A site that combines an exposed β-strand, hydrophobic side chains and scattered charges poses a mixed chemical problem. A partner has to cover the nonpolar surface while compensating any polar group it takes out of water. Here the site belongs to gamma-glutamyl kinase from Roseobacteraceae, and the partner is an 88-residue minibinder. All structures and binding effects described here are calculated, and none is measured.

Target sequence: MMIFWEAGLVLLAVPKTGTQAVEAALAADADIVIRNPPVQKHMPLRGYRRSIQPLFSDADTRRLETVAVIREPVAWLGSWYRYRSREDIAGTPNSTRDLDFDAFVQGYLAIPQPAFARVGAQSRFVSADGSTCGVDHLFAYERMDAFLAFLEDRLTRSITLPRTNVSPERNLELESKTLSCFKSVYASDFELHARALDA

Starting binder sequence: MTEEDRKRHLKAFESLSPATQKLILLLLQQLVDGLPPDENGVIVEIPKPKRSARHPRDMPLDTGIDLANLEVEINEERGRVRVKYRKS

The two are predicted to dock like this:
Amino acid sequence: MMIFWEAGLVLLAVPKTGTQAVEAALAADADIVIRNPPVQKHMPLRGYRRSIQPLFSDADTRRLETVAVIREPVAWLGSWYRYRSREDIAGTPNSTRDLDFDAFVQGYLAIPQPAFARVGAQSRFVSADGSTCGVDHLFAYERMDAFLAFLEDRLTRSITLPRTNVSPERNLELESKTLSCFKSVYASDFELHARALDA
Amino acid sequence: MTEEDRKRHLKAFESLSPATQKLILLLLQQLVDGLPPDENGVIVEIPKPKRSARHPRDMPLDTGIDLANLEVEINEERGRVRVKYRKS
Repeated sequence: MMIFWEAGLVLLAVPKTGTQAVEAALAADADIVIRNPPVQKHMPLRGYRRSIQPLFSDADTRRLETVAVIREPVAWLGSWYRYRSREDIAGTPNSTRDLDFDAFVQGYLAIPQPAFARVGAQSRFVSADGSTCGVDHLFAYERMDAFLAFLEDRLTRSITLPRTNVSPERNLELESKTLSCFKSVYASDFELHARALDA
Repeated sequence: MTEEDRKRHLKAFESLSPATQKLILLLLQQLVDGLPPDENGVIVEIPKPKRSARHPRDMPLDTGIDLANLEVEINEERGRVRVKYRKS
């Protein structure tokens, strides 16, 4: 998470949405940067409102607008699947190394979720009530140009994103039944992403 | 961390304005609460405020933050402060 007082922005860091590159470009200009641990760096909207916003006056925080980037939901799970296939966690409960992508998404849909699939949901990260979008500005990862144009205008500077590390290449094929179930159970994530594309 | 490093970090923290010290402690209190131990600890970066920084609310500071576990690095050229805290 990064806060910019003069620009009036709170940039939330939804995992797997390119936030590392944005942080690398902008952290030097930010008034508050939370870098570690990952659970606090990736603080959801409800966490910001509960834990950080109350530290400041209503006058100061009323001027702040919340911002997030979200990704197409299948691609977002694909990014988690590839990331968790990395060698340094092989043989742990969080590893996807021994799974195909379809088995990973089936695990994500299971109740209870296995450890390798406990990655949260983008709709929950950006929500105040657990289901509806609560951020002031929602952008699509696939429209990074629109997000950067917004930031350049509000921060009154040019922004060049650095290259980030790429996760291992893995096949992301889904069975039609698995995809249909995912679209049904996580319909809110797909709807929010469609809205973000139209922003 | 050596005793020399601990004294250096404490001196750096004490060189900050009272408002900046309070902001750091309030941020750390919120960010460490309910967390398991992390080897890297909590890491926050803020500007070293000039005269017109944003102030936290006048809130009670009931901190379990041990200043002996606080690492403070001040970049004078950039006017920034990096704070690292490991919950013991």

In the starting model, the binder's first strand pairs with the target strand running from D31 to N36. The binder's second helix lays L23, L26, L27 and Q30 across target residues S51, L55 and F56, while a binder loop reaches toward the target's D58. Each variant makes one substitution in the working design, the best sequence found up to that point.

R to K at position 80, in the binder's third strand, leaves predicted binding about the same. The arginine donates hydrogen bonds to the backbone of target A27, A28 and A30. Lysine gives up A28 but reaches the others, which seems to be enough. The working design keeps R80.

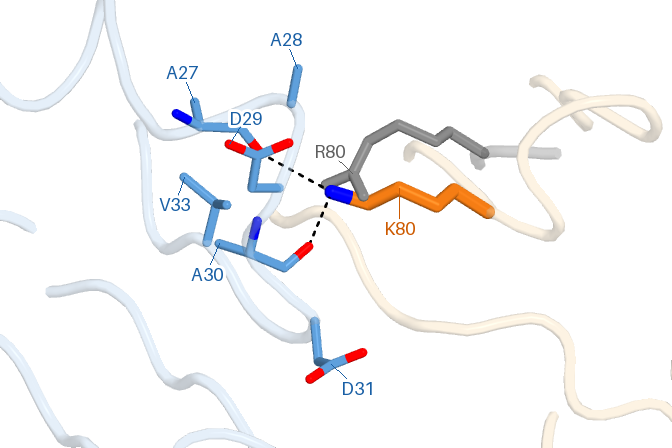
R to K at position 80 near target A27, A28 and A30, with the old side chain gray, the new one orange and target residues blue. In every panel, a dashed line is a polar contact in that particular model; the text follows the consensus of the predictions, so the two can differ.

With E to P at position 45, in the binder's first strand, predicted binding is far weaker. E45 pairs its backbone with target V33 and forms a salt bridge with target R35. Proline has neither an amide hydrogen nor a charge, so both interactions are presumably at risk. The variant cannot be placed reliably on the target and is dropped.

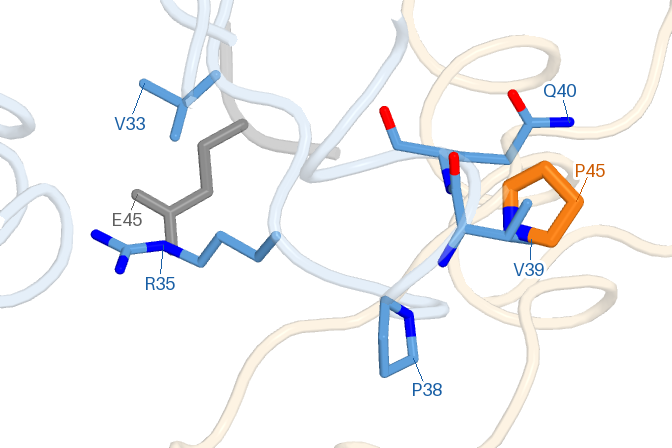
E to P at position 45 near target V33 and R35, with the variant laid onto the earlier pose.

R to L at position 57, in a binder loop, weakens predicted binding. Leucine preserves the backbone pairing with target L55 and still lies against L55, F56 and S57. It cannot reproduce arginine's salt bridge to target D58 or its hydrogen bond to the F56 backbone, and those losses probably explain the result. R57 stays.

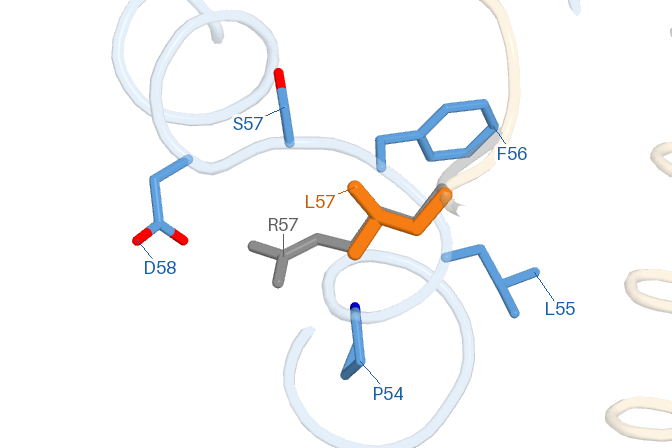
R to L at position 57 beside target residues P54 to D58.

E to N at position 45 makes predicted binding much weaker. Asparagine retains the backbone pairing with target V33 but loses both the salt bridge and the side-chain packing with R35. Read alongside the proline variant, this suggests that an intact backbone is insufficient and that the glutamate's charge and reach matter. E45 is retained.

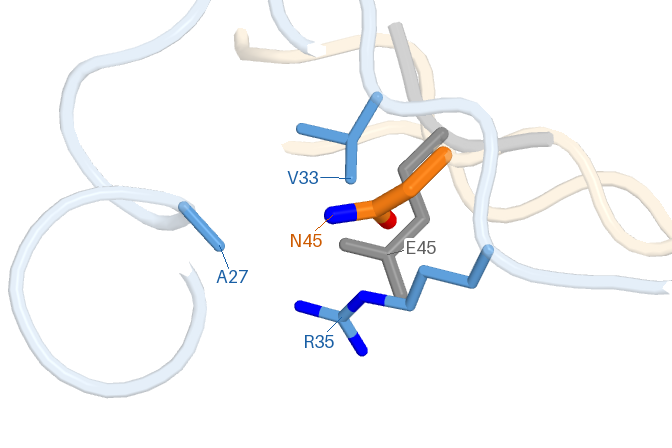
E to N at position 45 with target V33 and R35.

For P to S at position 47, further along the binder's first strand, predicted binding is stronger. Proline merely rests against target D31, whereas serine pairs with its backbone and also hydrogen-bonds to it through the hydroxyl. Restoring an amide hydrogen plausibly lets the strand pairing extend, outweighing some lost packing between binder E45 and target V33. S47 enters the working design.

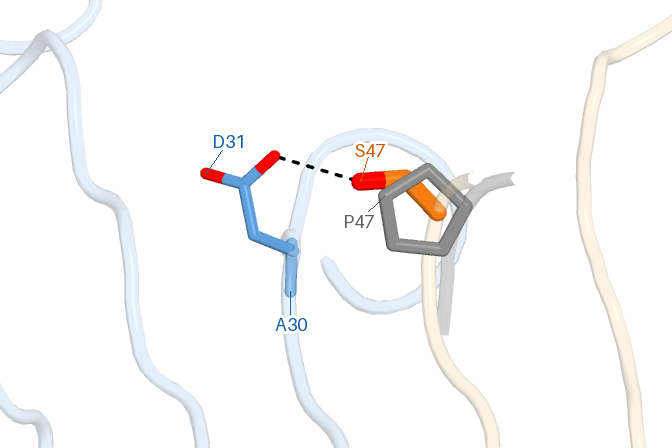
P to S at position 47 next to target A30 and D31.

P to L at position 56, in the binder loop after the third helix, strengthens predicted binding. The proline only grazes target L55 and F56, while leucine settles against the F56 ring. The neighboring helix also adjusts: binder S52 gains contact with target W5 and I32, and binder H55 meets W5, as R54 loses its contact with W5 and D60. The benefit may come from both nonpolar burial and this rearrangement. L56 is carried forward alongside S47.

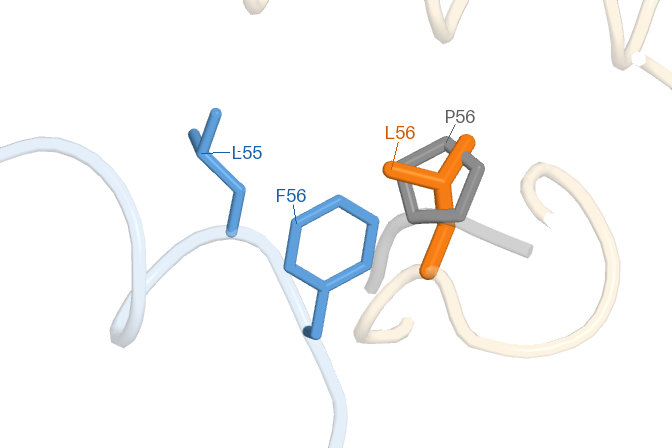
P to L at position 56 by target L55 and F56.

Predicted binding is weaker after H to P at position 55, in the binder's third helix. Histidine lies against target W5, hydrogen-bonds to target D60 and pairs its backbone with target S57. Proline keeps only glancing contact with this region, and the bond from binder S52 to W5 also disappears. Losing this network is the likely cost, and H55 remains.

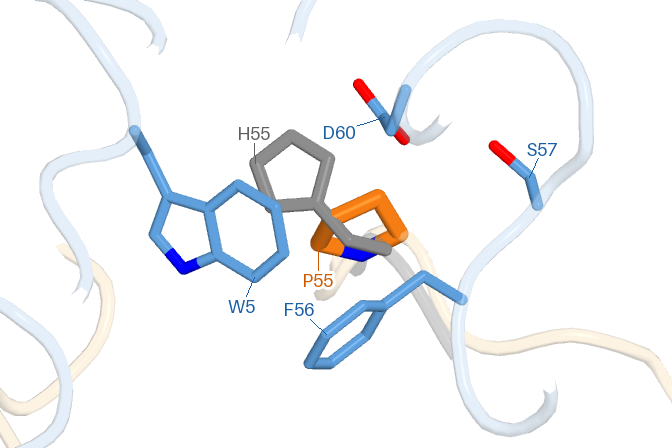
H to P at position 55 among target W5, S57 and D60.

I to K at position 46, in the binder's first strand, gives far weaker predicted binding. No dependable pose emerges, although the isoleucine makes only marginal contact with target D31 and I32. The contacts do not explain so large an effect. A β-branched hydrophobic residue may be needed to hold the binder's strand in shape, and the working design keeps it.

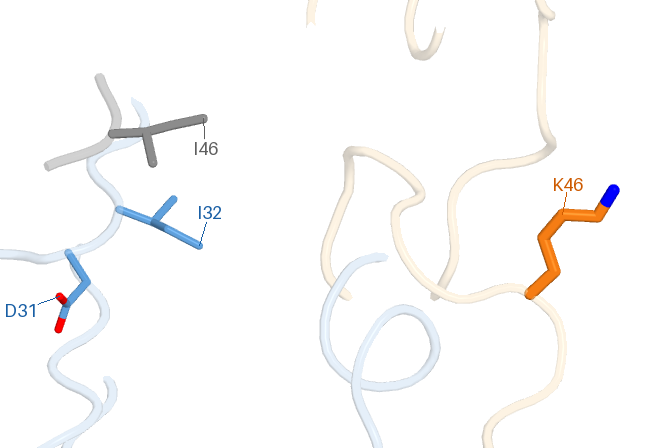
I to K at position 46 near target D31 and I32, with the variant laid onto the earlier pose.

L to E at position 31, in the binder's second helix, sharply weakens predicted binding. Leucine nestles against target I34 and Q40, with a backbone hydrogen bond to Q40. Glutamate bonds to Q40 but leaves I34 for P37, and the whole pose shifts, pulling binder L23 and L27 away from target F56 and L55. A carboxylate is probably too costly to bury beside I34, and the variant is discarded.

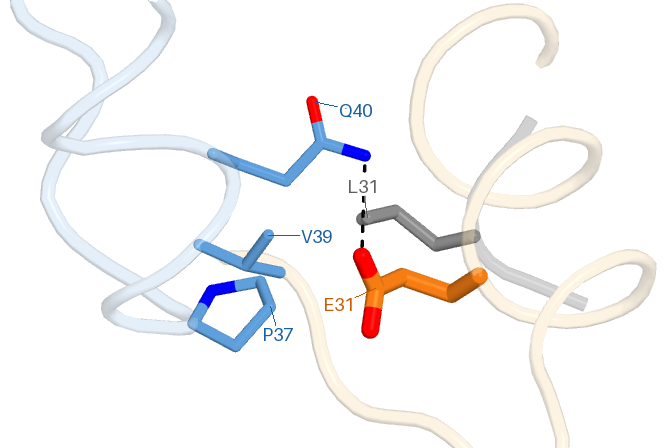
L to E at position 31 near target P37 and Q40, with the old binder laid onto the new pose.

With R to F at position 57, predicted binding is weaker. Phenylalanine finds no consistent contact with the target, forfeiting the salt bridge to D58 and the hydrogen bonds to the backbone from P54 to F56. As with leucine, nonpolar bulk appears a poor replacement for arginine's polar interactions, so R57 stays.

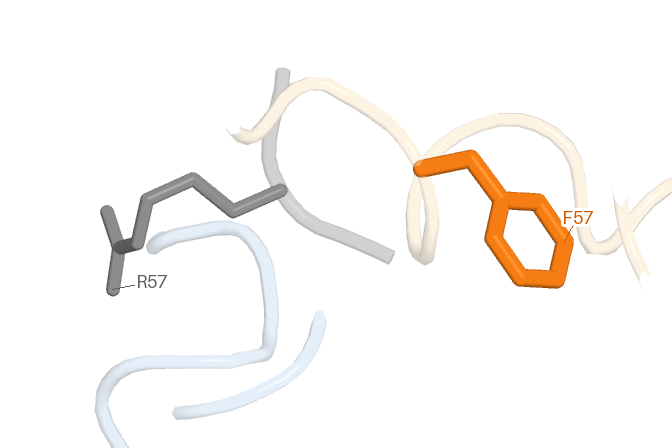
R to F at position 57, with the old binder laid onto the new pose and no target residue close enough to be drawn.

L to P at position 31 leaves predicted binding far weaker. The contacts with target I34 and Q40 vanish, replaced by a backbone hydrogen bond to target S51, and binder L35 loses target P37. Proline likely fails to fill leucine's space and may also distort the helix. It is not adopted.

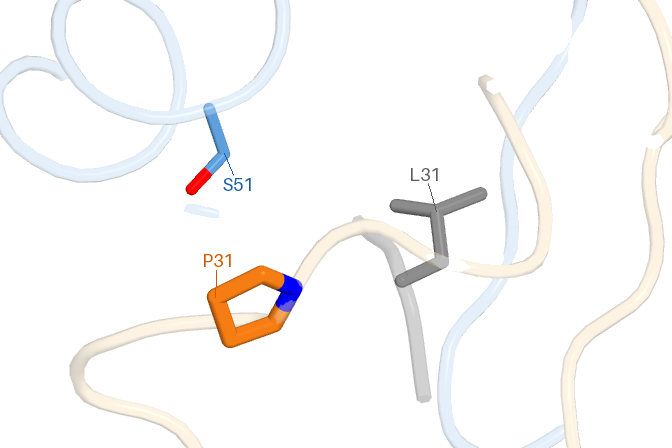
L to P at position 31 near target S51, with the old binder laid onto the new pose.

I to W at position 43, in the binder's first strand, has little effect on predicted binding. Both residues pair with the backbone of target R35 and N36 and lie against those residues, while a few contacts elsewhere come and go. The position seems to have room for a large ring without rewarding it. The working design keeps I43.

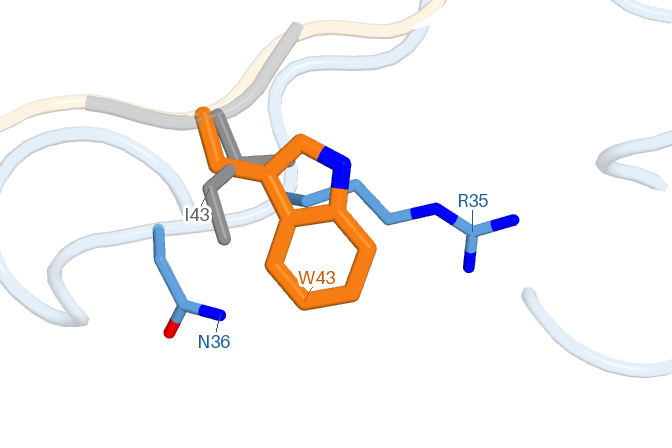
I to W at position 43 alongside target R35 and N36.

After L to I at position 31, predicted binding is essentially unchanged. Isoleucine preserves the packing with target I34 and Q40 and the backbone bond to Q40. Set against glutamate and proline, it suggests that the requirement is an aliphatic side chain of about this size, with latitude in its branching. L31 remains.

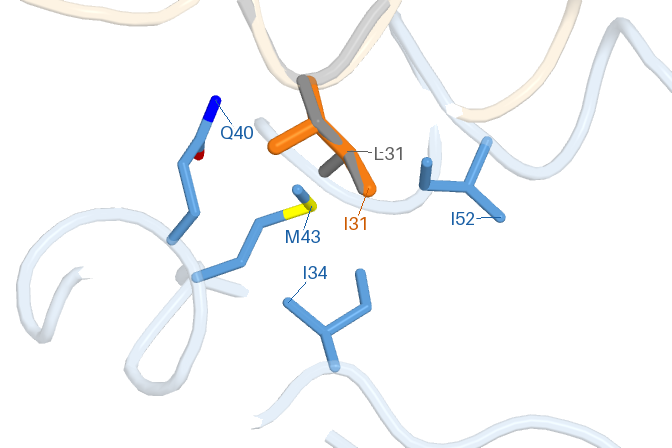
L to I at position 31 with target I34 and Q40.

Q to R at position 30, in the binder's second helix, yields weaker predicted binding. Arginine keeps glutamine's contact with target S51 and L55 and even adds a hydrogen bond to the S51 backbone. Binder L23 loses target F56, but other contacts are gained, so the cause is unclear. Q30 is kept.

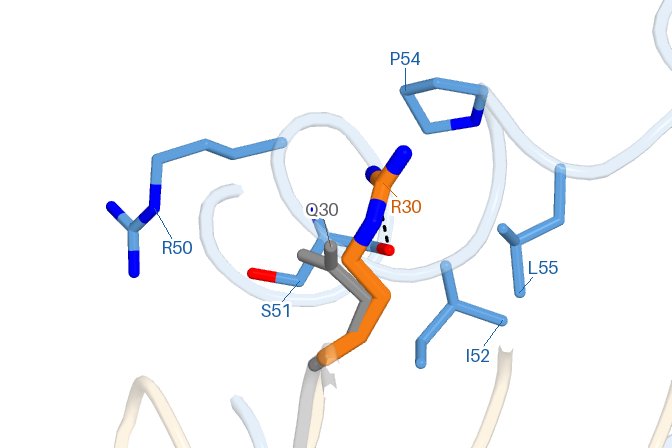
Q to R at position 30 beside target S51 and L55.

S to N at position 47 also weakens predicted binding. In the working design, serine pairs with target D31 and now directs its hydroxyl to the A30 backbone. Asparagine keeps both bonds and reaches target A28 as well, though binder S52 loses its bond to target W5. The local contacts do not account for the decline, and the larger side chain may simply fit less comfortably. S47 stays.

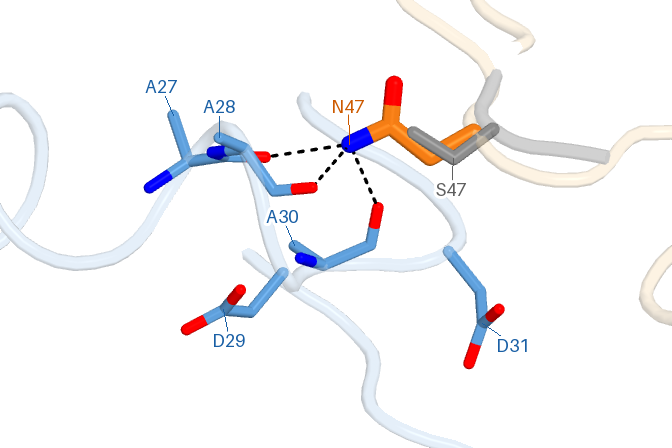
S to N at position 47 near target A28, A30 and D31.

The best design overall combines P to S at position 47 with P to L at position 56. Its interface is modelled with confidence, and its predicted binding is far stronger than that of the starting binder.

Final binder sequence: MTEEDRKRHLKAFESLSPATQKLILLLLQQLVDGLPPDENGVIVEISKPKRSARHLRDMPLDTGIDLANLEVEINEERGRVRVKYRKS

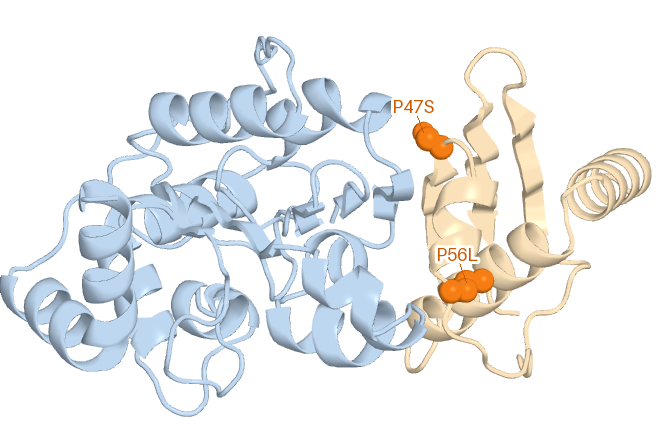
The final complex, with the target pale blue, the binder pale orange and the side chains that differ from the start shown as orange spheres.

For this target, the predictions favor a binder strand that pairs along D31 to N36, with glutamate at position 45 facing target R35, isoleucine at 46 and a small serine at 47. Position 43 accepts isoleucine or tryptophan, and position 80 arginine or lysine. On the binder's second helix, leucines cover target L55 and F56, position 30 does better with glutamine than arginine, and position 31 calls for leucine or isoleucine against target I34. Further along, the models favor histidine at 55 for target W5 and D60, leucine at 56 for target F56, and arginine at 57 for target D58.

The predictions disfavor proline at binder positions 31, 45, 47, 55 and 56, glutamate at 31, lysine at 46, and the neutral replacements tried for the salt-bridging residues at 45 and 57. An added hydrogen bond, as positions 30 and 47 show, does not by itself ensure stronger predicted binding.